# Nanobody variants against a PepSY domain-containing protein

A phenylalanine sits among the strands of the target, a PepSY domain-containing protein from Bacillaceae, offering its ring to a nanobody. Nothing here has been measured: the structures are computed, and every statement about binding is inferred from them.

Target sequence: MDKKYIEETASNVAAEYMLVEEDIDFVVTDVQITKEDVGVAFVNGYVRNEKNKKYSVMVDYRADFDIGGYGEIDDEK

Starting nanobody: ELQLVESGGGLVQAGGSLTVSCAASGRSDNVYAVGWSRQAPGKERELVAGIFSDGGKIYADTVKGRFTISRDNAKNTLYLQMNSLKPEDTAMYYCAALVKTSSSDLESYWGQGTQVTVSG

Modelled complex:
Amino acid sequence: MDKKYIEETASNVAAEYMLVEEDIDFVVTDVQITKEDVGVAFVNGYVRNEKNKKYSVMVDYRADFDIGGYGEIDDEK
Amino acid sequence: ELQLVESGGGLVQAGGSLTVSCAASGRSDNVYAVGWSRQAPGKERELVAGIFSDGGKIYADTVKGRFTISRDNAKNTLYLQMNSLKPEDTAMYYCAALVKTSSSDLESYWGQGTQVTVSG
């Protein structure tokens, strides 16, 4: 599967999930892609107009880009 | 060279609790996250929990609220506390380190795994 396709698709799915399911207007900043033995793309970003509230969204790109979970990553840095 | 060794697996009854541990040794630059994955027979490995290098935590929806990841930096040890265990949690649990190799690529390093079996 093409890395650019994974990056773009995971970003779109993650942003839609955060808005629709969590009511979070999520601005994607970067995507970190593991190899297929892990099969996860971490879609990172922040809440619009709240740049200090950052999240990472796990997207399982082996399973039709299902959302595996998300977590807040804006702690001490 | 980064080395990861898991321990603490075993047999536990449904509803029970268990802690697995991961001793890390060696060094690697650009560690993005450390965490736990699991693999049941005949299934693909799935990421269960992670701690990013800046301290944020992430959990798979399937374990959120039941599992807690933590790290003791003085001991270079990563922990996964598993509560309210279910038979579907039965798997080989692998400690993992994710290392950044480019602007968007992560390479994975694994331990040998520790078996957790939940009966009942």

Numbering is sequential along each chain and follows no antibody scheme. The phenylalanine is the target's Phe42, initially surrounded by the binder's Tyr32 (CDR1), Leu47 (framework), Phe52 (CDR2), and Leu98 and Leu106 (CDR3). Each round mutates the current lead, meaning the best nanobody so far, and is judged against it.

Round 1. With tryptophan in place of Tyr32 and glutamine in place of Ser103, the predicted effect is negative. Tryptophan still rests on the target's Gln32 and Phe42 but lacks tyrosine's hydrogen bond to target Asn44. Position 103, in CDR3, keeps its backbone bond to target Gln32. The missing hydroxyl may matter, although binder Trp110 also loses a hydrogen bond to target Asp37.

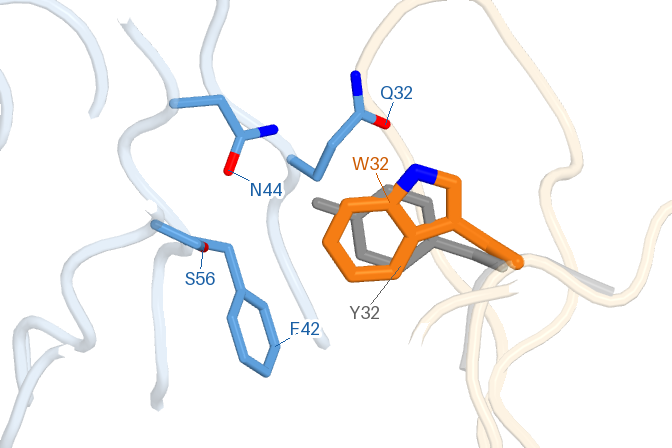
Tryptophan (orange) in place of Tyr32 (gray), beside target Gln32, Phe42 and Asn44 (blue). Dashes in these pictures mark polar contacts in a single prediction; the description keeps to bonds found in a majority of the models.

Round 2. Glutamate in place of Asp54 and aspartate in place of Glu107 give a better predicted binder, which becomes the current lead. Both mutations preserve charge. The shorter Asp107, in CDR3, retains the salt bridge to target Lys35 without packing against it. Position 54, in CDR2, still only grazes the target, but neighboring Gly55 gains a backbone hydrogen bond with target Asp74, perhaps offsetting bonds lost at target Asp37.

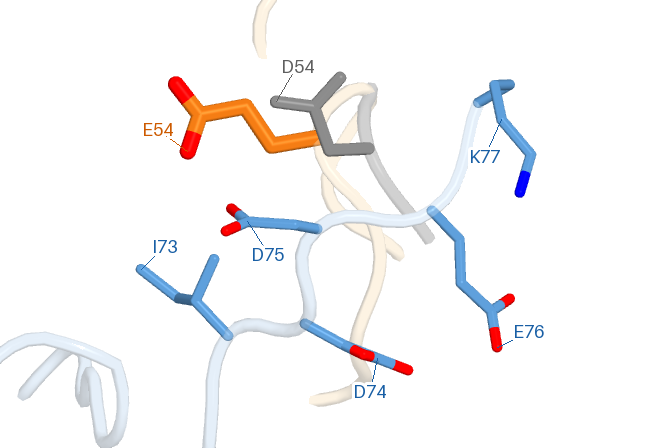
Glutamate in place of Asp54, near target Ile73 through Lys77.

Round 3. Glutamate in place of Leu98, with valine in place of Ser104, is computed to be favorable, and both CDR3 mutations carry forward. Position 98 stops packing against target Thr34 and Phe42. Valine gives up serine's hydrogen bonds to target Lys3 and Glu7 but keeps the backbone pairing with target Ile33. These losses do not explain the gain, though binder Glu54 now settles against target Ile73 and Asp74.

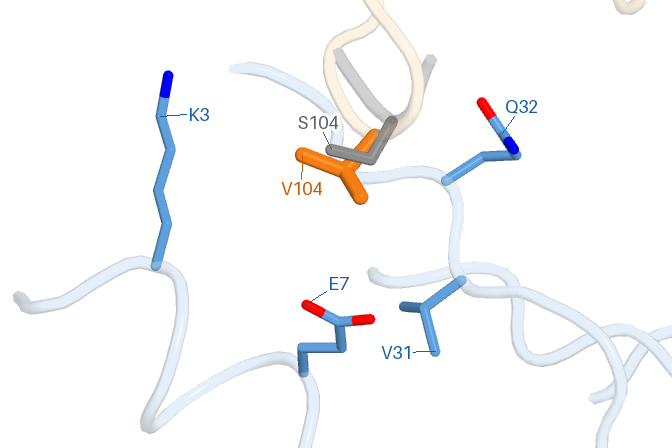
Valine in place of Ser104, with target Lys3, Glu7, Val31 and Gln32.

Round 4. Lysine in place of Gly56 and asparagine in place of Leu106 have a strongly negative predicted effect. In the current lead, Gly56 of CDR2 pairs its backbone with target Ile73, while Leu106 lies across target Gln32, Ile33, Thr34 and Phe42. The variant cannot be placed reliably. A polar amide probably suits that largely nonpolar patch poorly, but either mutation could be responsible.

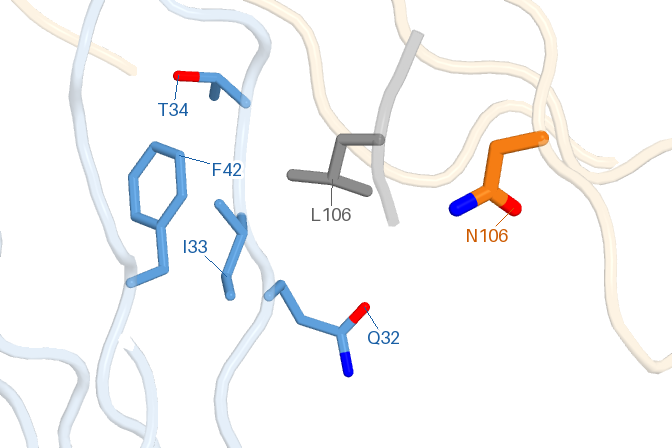
Asparagine in place of Leu106, overlaid on the earlier pose beside target Ile33, Thr34 and Phe42.

Round 5. Lysine in place of Gly56, now with histidine in place of Val104, makes a much poorer predicted binder. Both add contacts: lysine forms a salt bridge with target Asp75, and histidine hydrogen bonds to target Glu7 and Val31. However, the binder's backbone bonds to target Glu72 and Ile73 disappear, suggesting that pairing with this strand matters more than the new side-chain contacts.

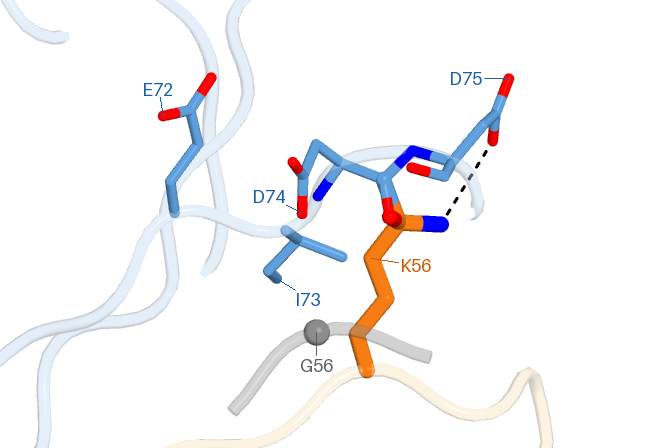
Lysine in place of Gly56, alongside target Glu72 through Asp75.

Round 6. Alanine in place of Gly55 plus tyrosine in place of Gly56 is computed to be highly unfavorable. No dependable pose emerges. The glycines lie beside target Ile73, where their lack of side chains may let CDR2 bend and approach closely enough for backbone pairing.

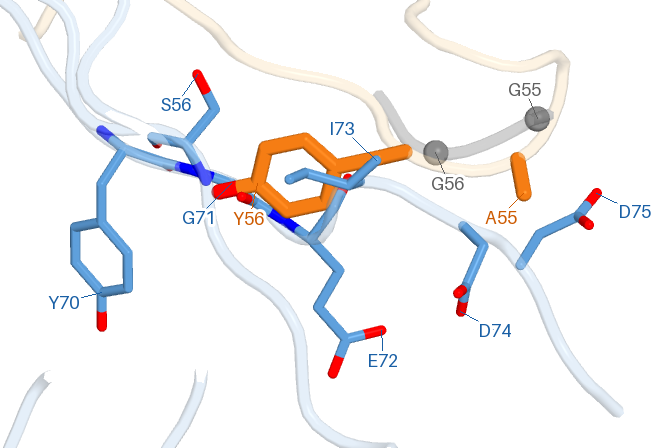
Alanine in place of Gly55 and tyrosine in place of Gly56, overlaid on the earlier pose near target Tyr70 through Asp75.

Round 7. For histidine in place of Gly56 and methionine in place of Leu106, the predicted effect is strongly negative. The original residues make backbone bonds to target Ile73 and Ile33, respectively; the new contacts are uncertain. Methionine preserves hydrophobic character, so suspicion falls again on losing the glycine, though leucine's branched shape may also count.

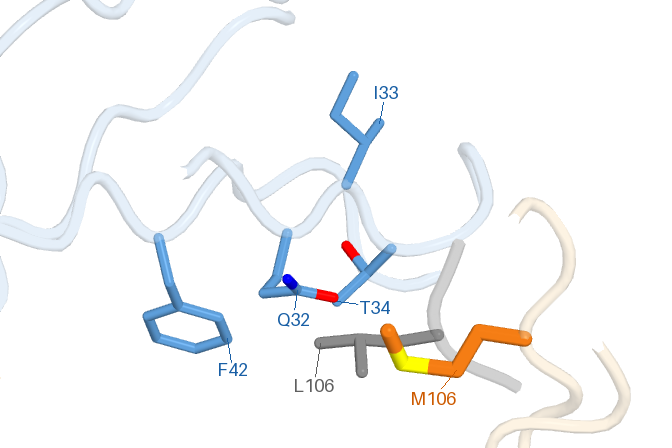
Methionine in place of Leu106, with target Gln32, Ile33, Thr34 and Phe42.

Round 8. Aspartate in place of Tyr32 and glycine in place of Leu106 yield a far poorer predicted binder. Both original side chains cover target Gln32 and Phe42. The model finds no convincing arrangement, plausibly because a short acid and a bare backbone cannot replace that cover.

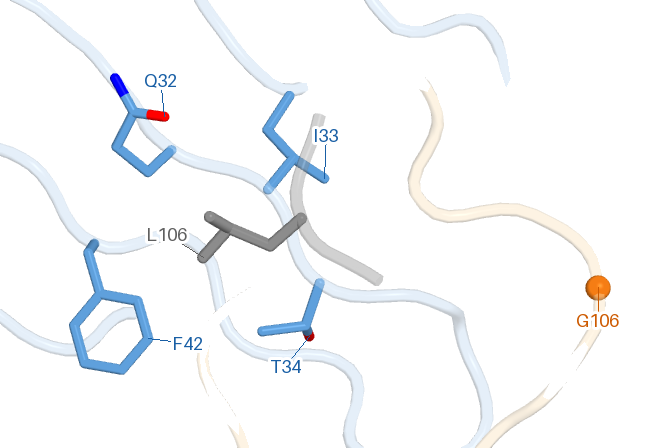
Glycine in place of Leu106, superimposed on the earlier pose near target Gln32 and Phe42.

Round 9. Asparagine in place of Phe52, with tryptophan in place of Ile58, is computed to be very unfavorable. In the current lead's CDR2, Phe52 touches target Phe42, Ser56 and Ile73, and Ile58 fits against target Ser56, Met58, Tyr70 and Gly71. The new pose is unresolved, but one mutation may remove nonpolar packing while the other crowds the strands.

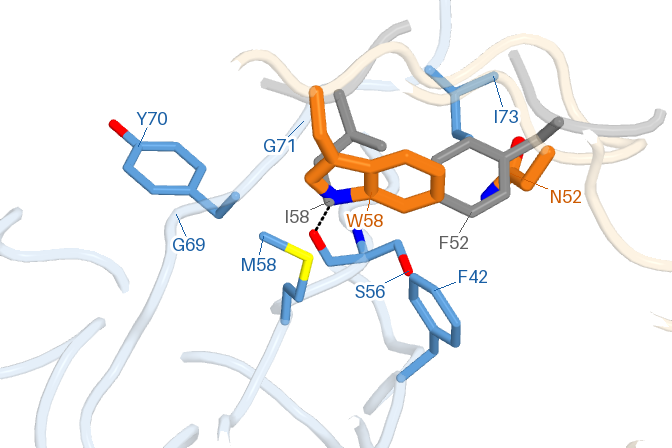
Asparagine in place of Phe52 and tryptophan in place of Ile58, with target Phe42, Ser56, Met58 and Tyr70.

Round 10. With lysine in place of Tyr59 and tryptophan in place of Leu106, the predicted effect is large and negative. Position 59, in CDR2, is peripheral before and after. Tryptophan still reaches target Thr34 and Phe42 but loses leucine's packing against target Gln32 and Ile33. The binder shifts, perhaps to accommodate the larger ring, and its Leu47 leaves target Phe42.

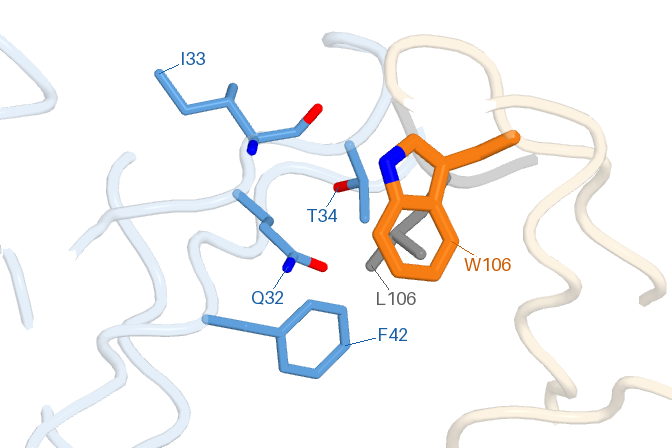
Tryptophan in place of Leu106 near target Thr34 and Phe42, with the old binder overlaid on the new pose.

Round 11. Tryptophan in place of Ile58 and isoleucine in place of Lys100 produce a much poorer predicted binder. Its placement is uncertain. Isoleucine's side chain cannot supply the hydrogen bond from Lys100, in CDR3, to target Gln32, and tryptophan may again be too bulky beside target Met58 and Tyr70.

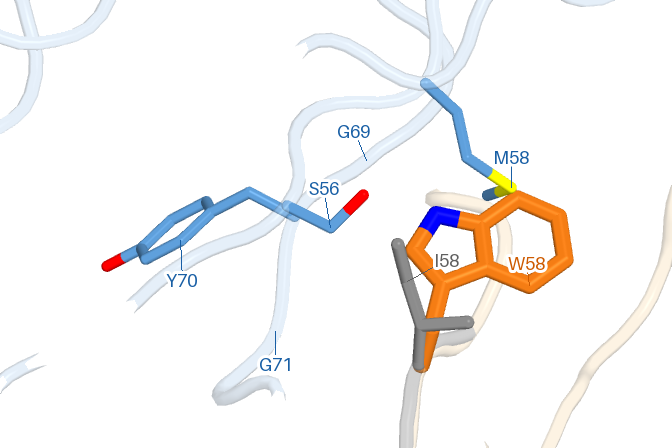
Tryptophan in place of Ile58, set on the earlier pose beside target Ser56, Met58 and Tyr70.

Round 12. Leucine in place of both Tyr32 and Phe52 is computed to be strongly unfavorable. Both rings contact target Phe42 in the current lead, and tyrosine also bonds to target Asn44. Without a trustworthy pose the reason is tentative, but hydrophobicity alone seems insufficient at one or both positions.

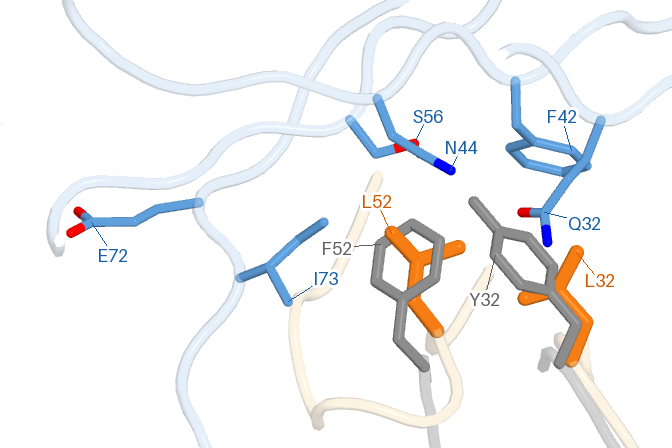
Leucine in place of Tyr32 and Phe52, with target Gln32, Phe42, Asn44 and Ile73.

Round 13. Serine in place of Ile58 and tyrosine in place of Val104 have a sharply negative predicted effect. The variant's contacts cannot be read with confidence. Serine is probably too small and polar to replace isoleucine against target Met58 and Tyr70, while tyrosine might disturb the backbone pairing with target Ile33.

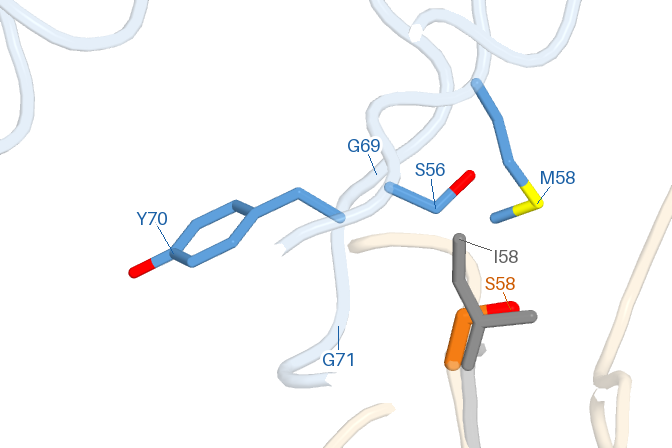
Serine in place of Ile58, facing target Ser56, Met58, Tyr70 and Gly71.

Round 14. Lysine in place of Gly55, with phenylalanine in place of Asp105, gives a far poorer predicted binder. No clear pose results. Phenylalanine cannot keep the salt bridge from Asp105, in CDR3, to Lys3 on the target's helix. Gly55 has little target contact, so any cost there may involve loop shape.

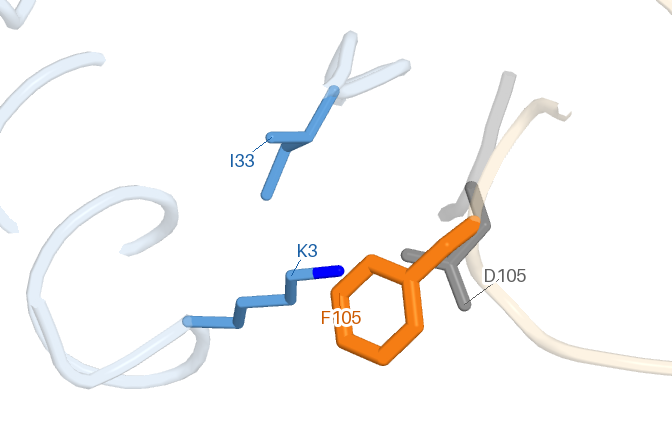
Phenylalanine in place of Asp105, near target Lys3 and Ile33.

Round 15. For leucine in place of both Ala33 and Glu98, the predicted effect is positive, and this variant becomes the current lead. Ala33, in CDR1, has no steady target contact, and Glu98 only brushes target Thr34 and Val38. Both leucines reach target Phe42. Fuller nonpolar enclosure of the ring is a likely explanation, though their contributions cannot be separated.

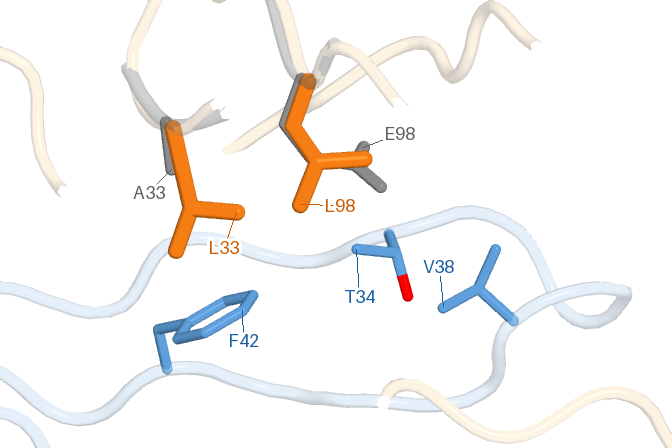
Leucine in place of Ala33 and Glu98, with target Thr34, Val38 and Phe42.

Round 16. Methionine in place of Gly55 and valine in place of Ile58 are computed to be unfavorable. Valine, one carbon smaller, keeps most of isoleucine's packing but no longer reaches target Ser56. Met55 gains a backbone bond with target Asp74 while binder Gly56 loses its bond with target Ile73, suggesting a rearranged loop.

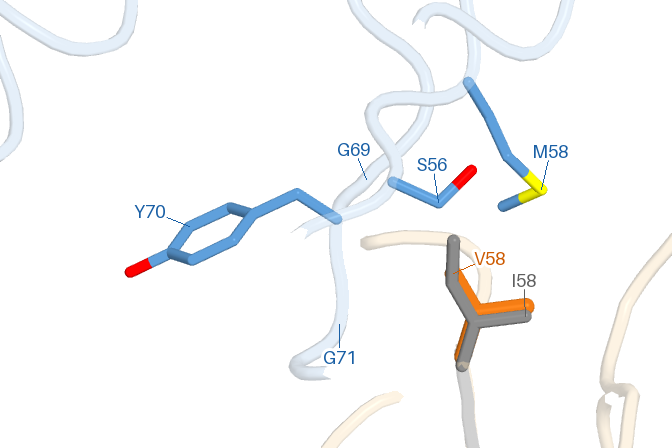
Valine in place of Ile58, beside target Ser56, Met58, Tyr70 and Gly71.

Round 17. Valine in place of both Gly55 and Leu98 makes a much poorer predicted binder. The complex is not modelled reliably. Val98 may fall short of target Phe42, but round 3 tolerates losing that contact, so strain from a branched residue at binder position 55 seems the likelier cause.

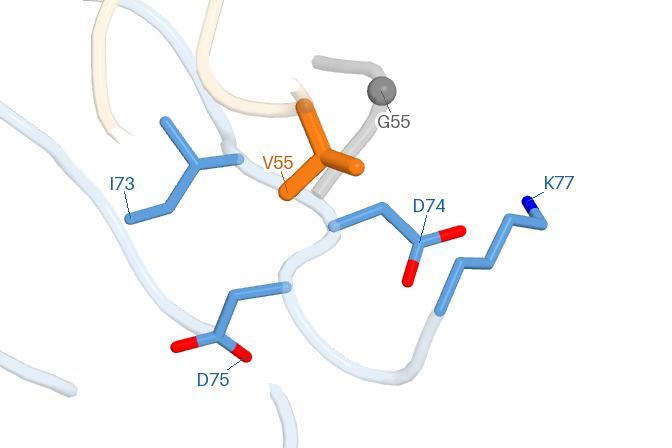
Valine in place of Gly55, near target Ile73, Asp74 and Asp75.

Round 18. With phenylalanine in place of Leu98 and serine in place of Val104, the predicted effect is roughly neutral, and the current lead stays. Phe98 lies against target Thr34 and Val38 instead of Phe42, which also loses contact with binder Phe52. Serine restores hydrogen bonds to target Lys3 and Glu7. The gains and losses may cancel.

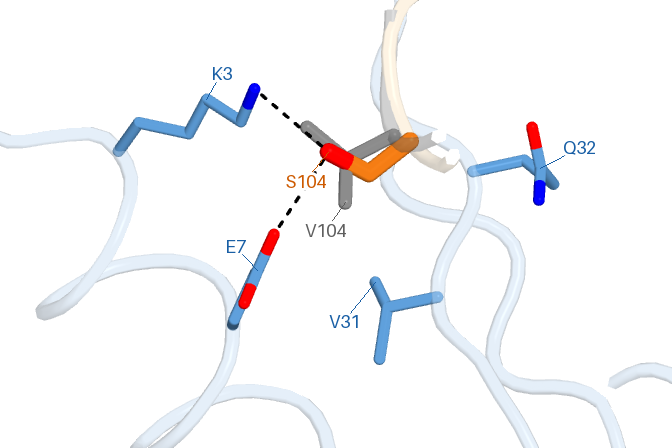
Serine in place of Val104, with target Lys3, Glu7, Val31 and Gln32.

The best design overall comes from round 15 and is a far better predicted binder than the start. It differs by Leu33, Glu54, Val104 and Asp107, with position 98 back at leucine.

Final nanobody: ELQLVESGGGLVQAGGSLTVSCAASGRSDNVYLVGWSRQAPGKERELVAGIFSEGGKIYADTVKGRFTISRDNAKNTLYLQMNSLKPEDTAMYYCAALVKTSSVDLDSYWGQGTQVTVSG

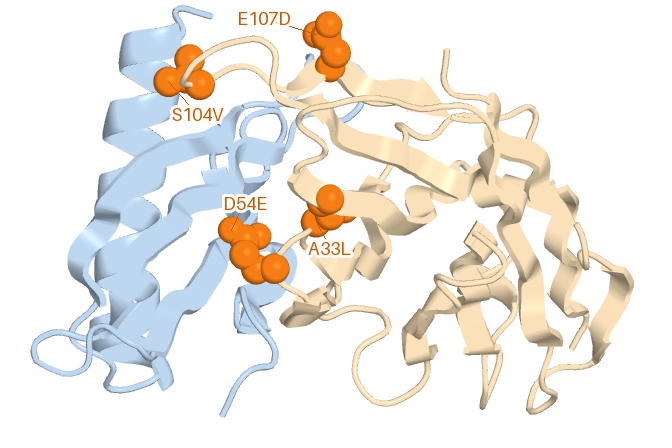
The final complex, with the target pale blue, the binder pale orange and side chains that differ from the start as orange spheres.

The predictions favor a binder that encloses target Phe42, using aromatic rings at Tyr32 and Phe52 and leucines at 33, 47, 98 and 106, with some latitude at 98. Beside this cluster, binder Ile58 appears well sized for target Ser56, Met58 and Tyr70.

They also favor backbone pairing on both flanks: binder residues 104 and 106 with target Ile33, and binder Gly56 with target Ile73. Around the rim, the binder's acidic Glu44, Asp105 and Asp107 meet the target's Arg62, Lys3 and Lys35, respectively.

Because the mutations come in pairs, advice on single positions remains an inference. The predictions argue against adding side chains at binder Gly55 or Gly56, resizing its Ile58 or Leu106, replacing its Tyr32 or Phe52, and trading backbone pairing for extra side-chain contacts.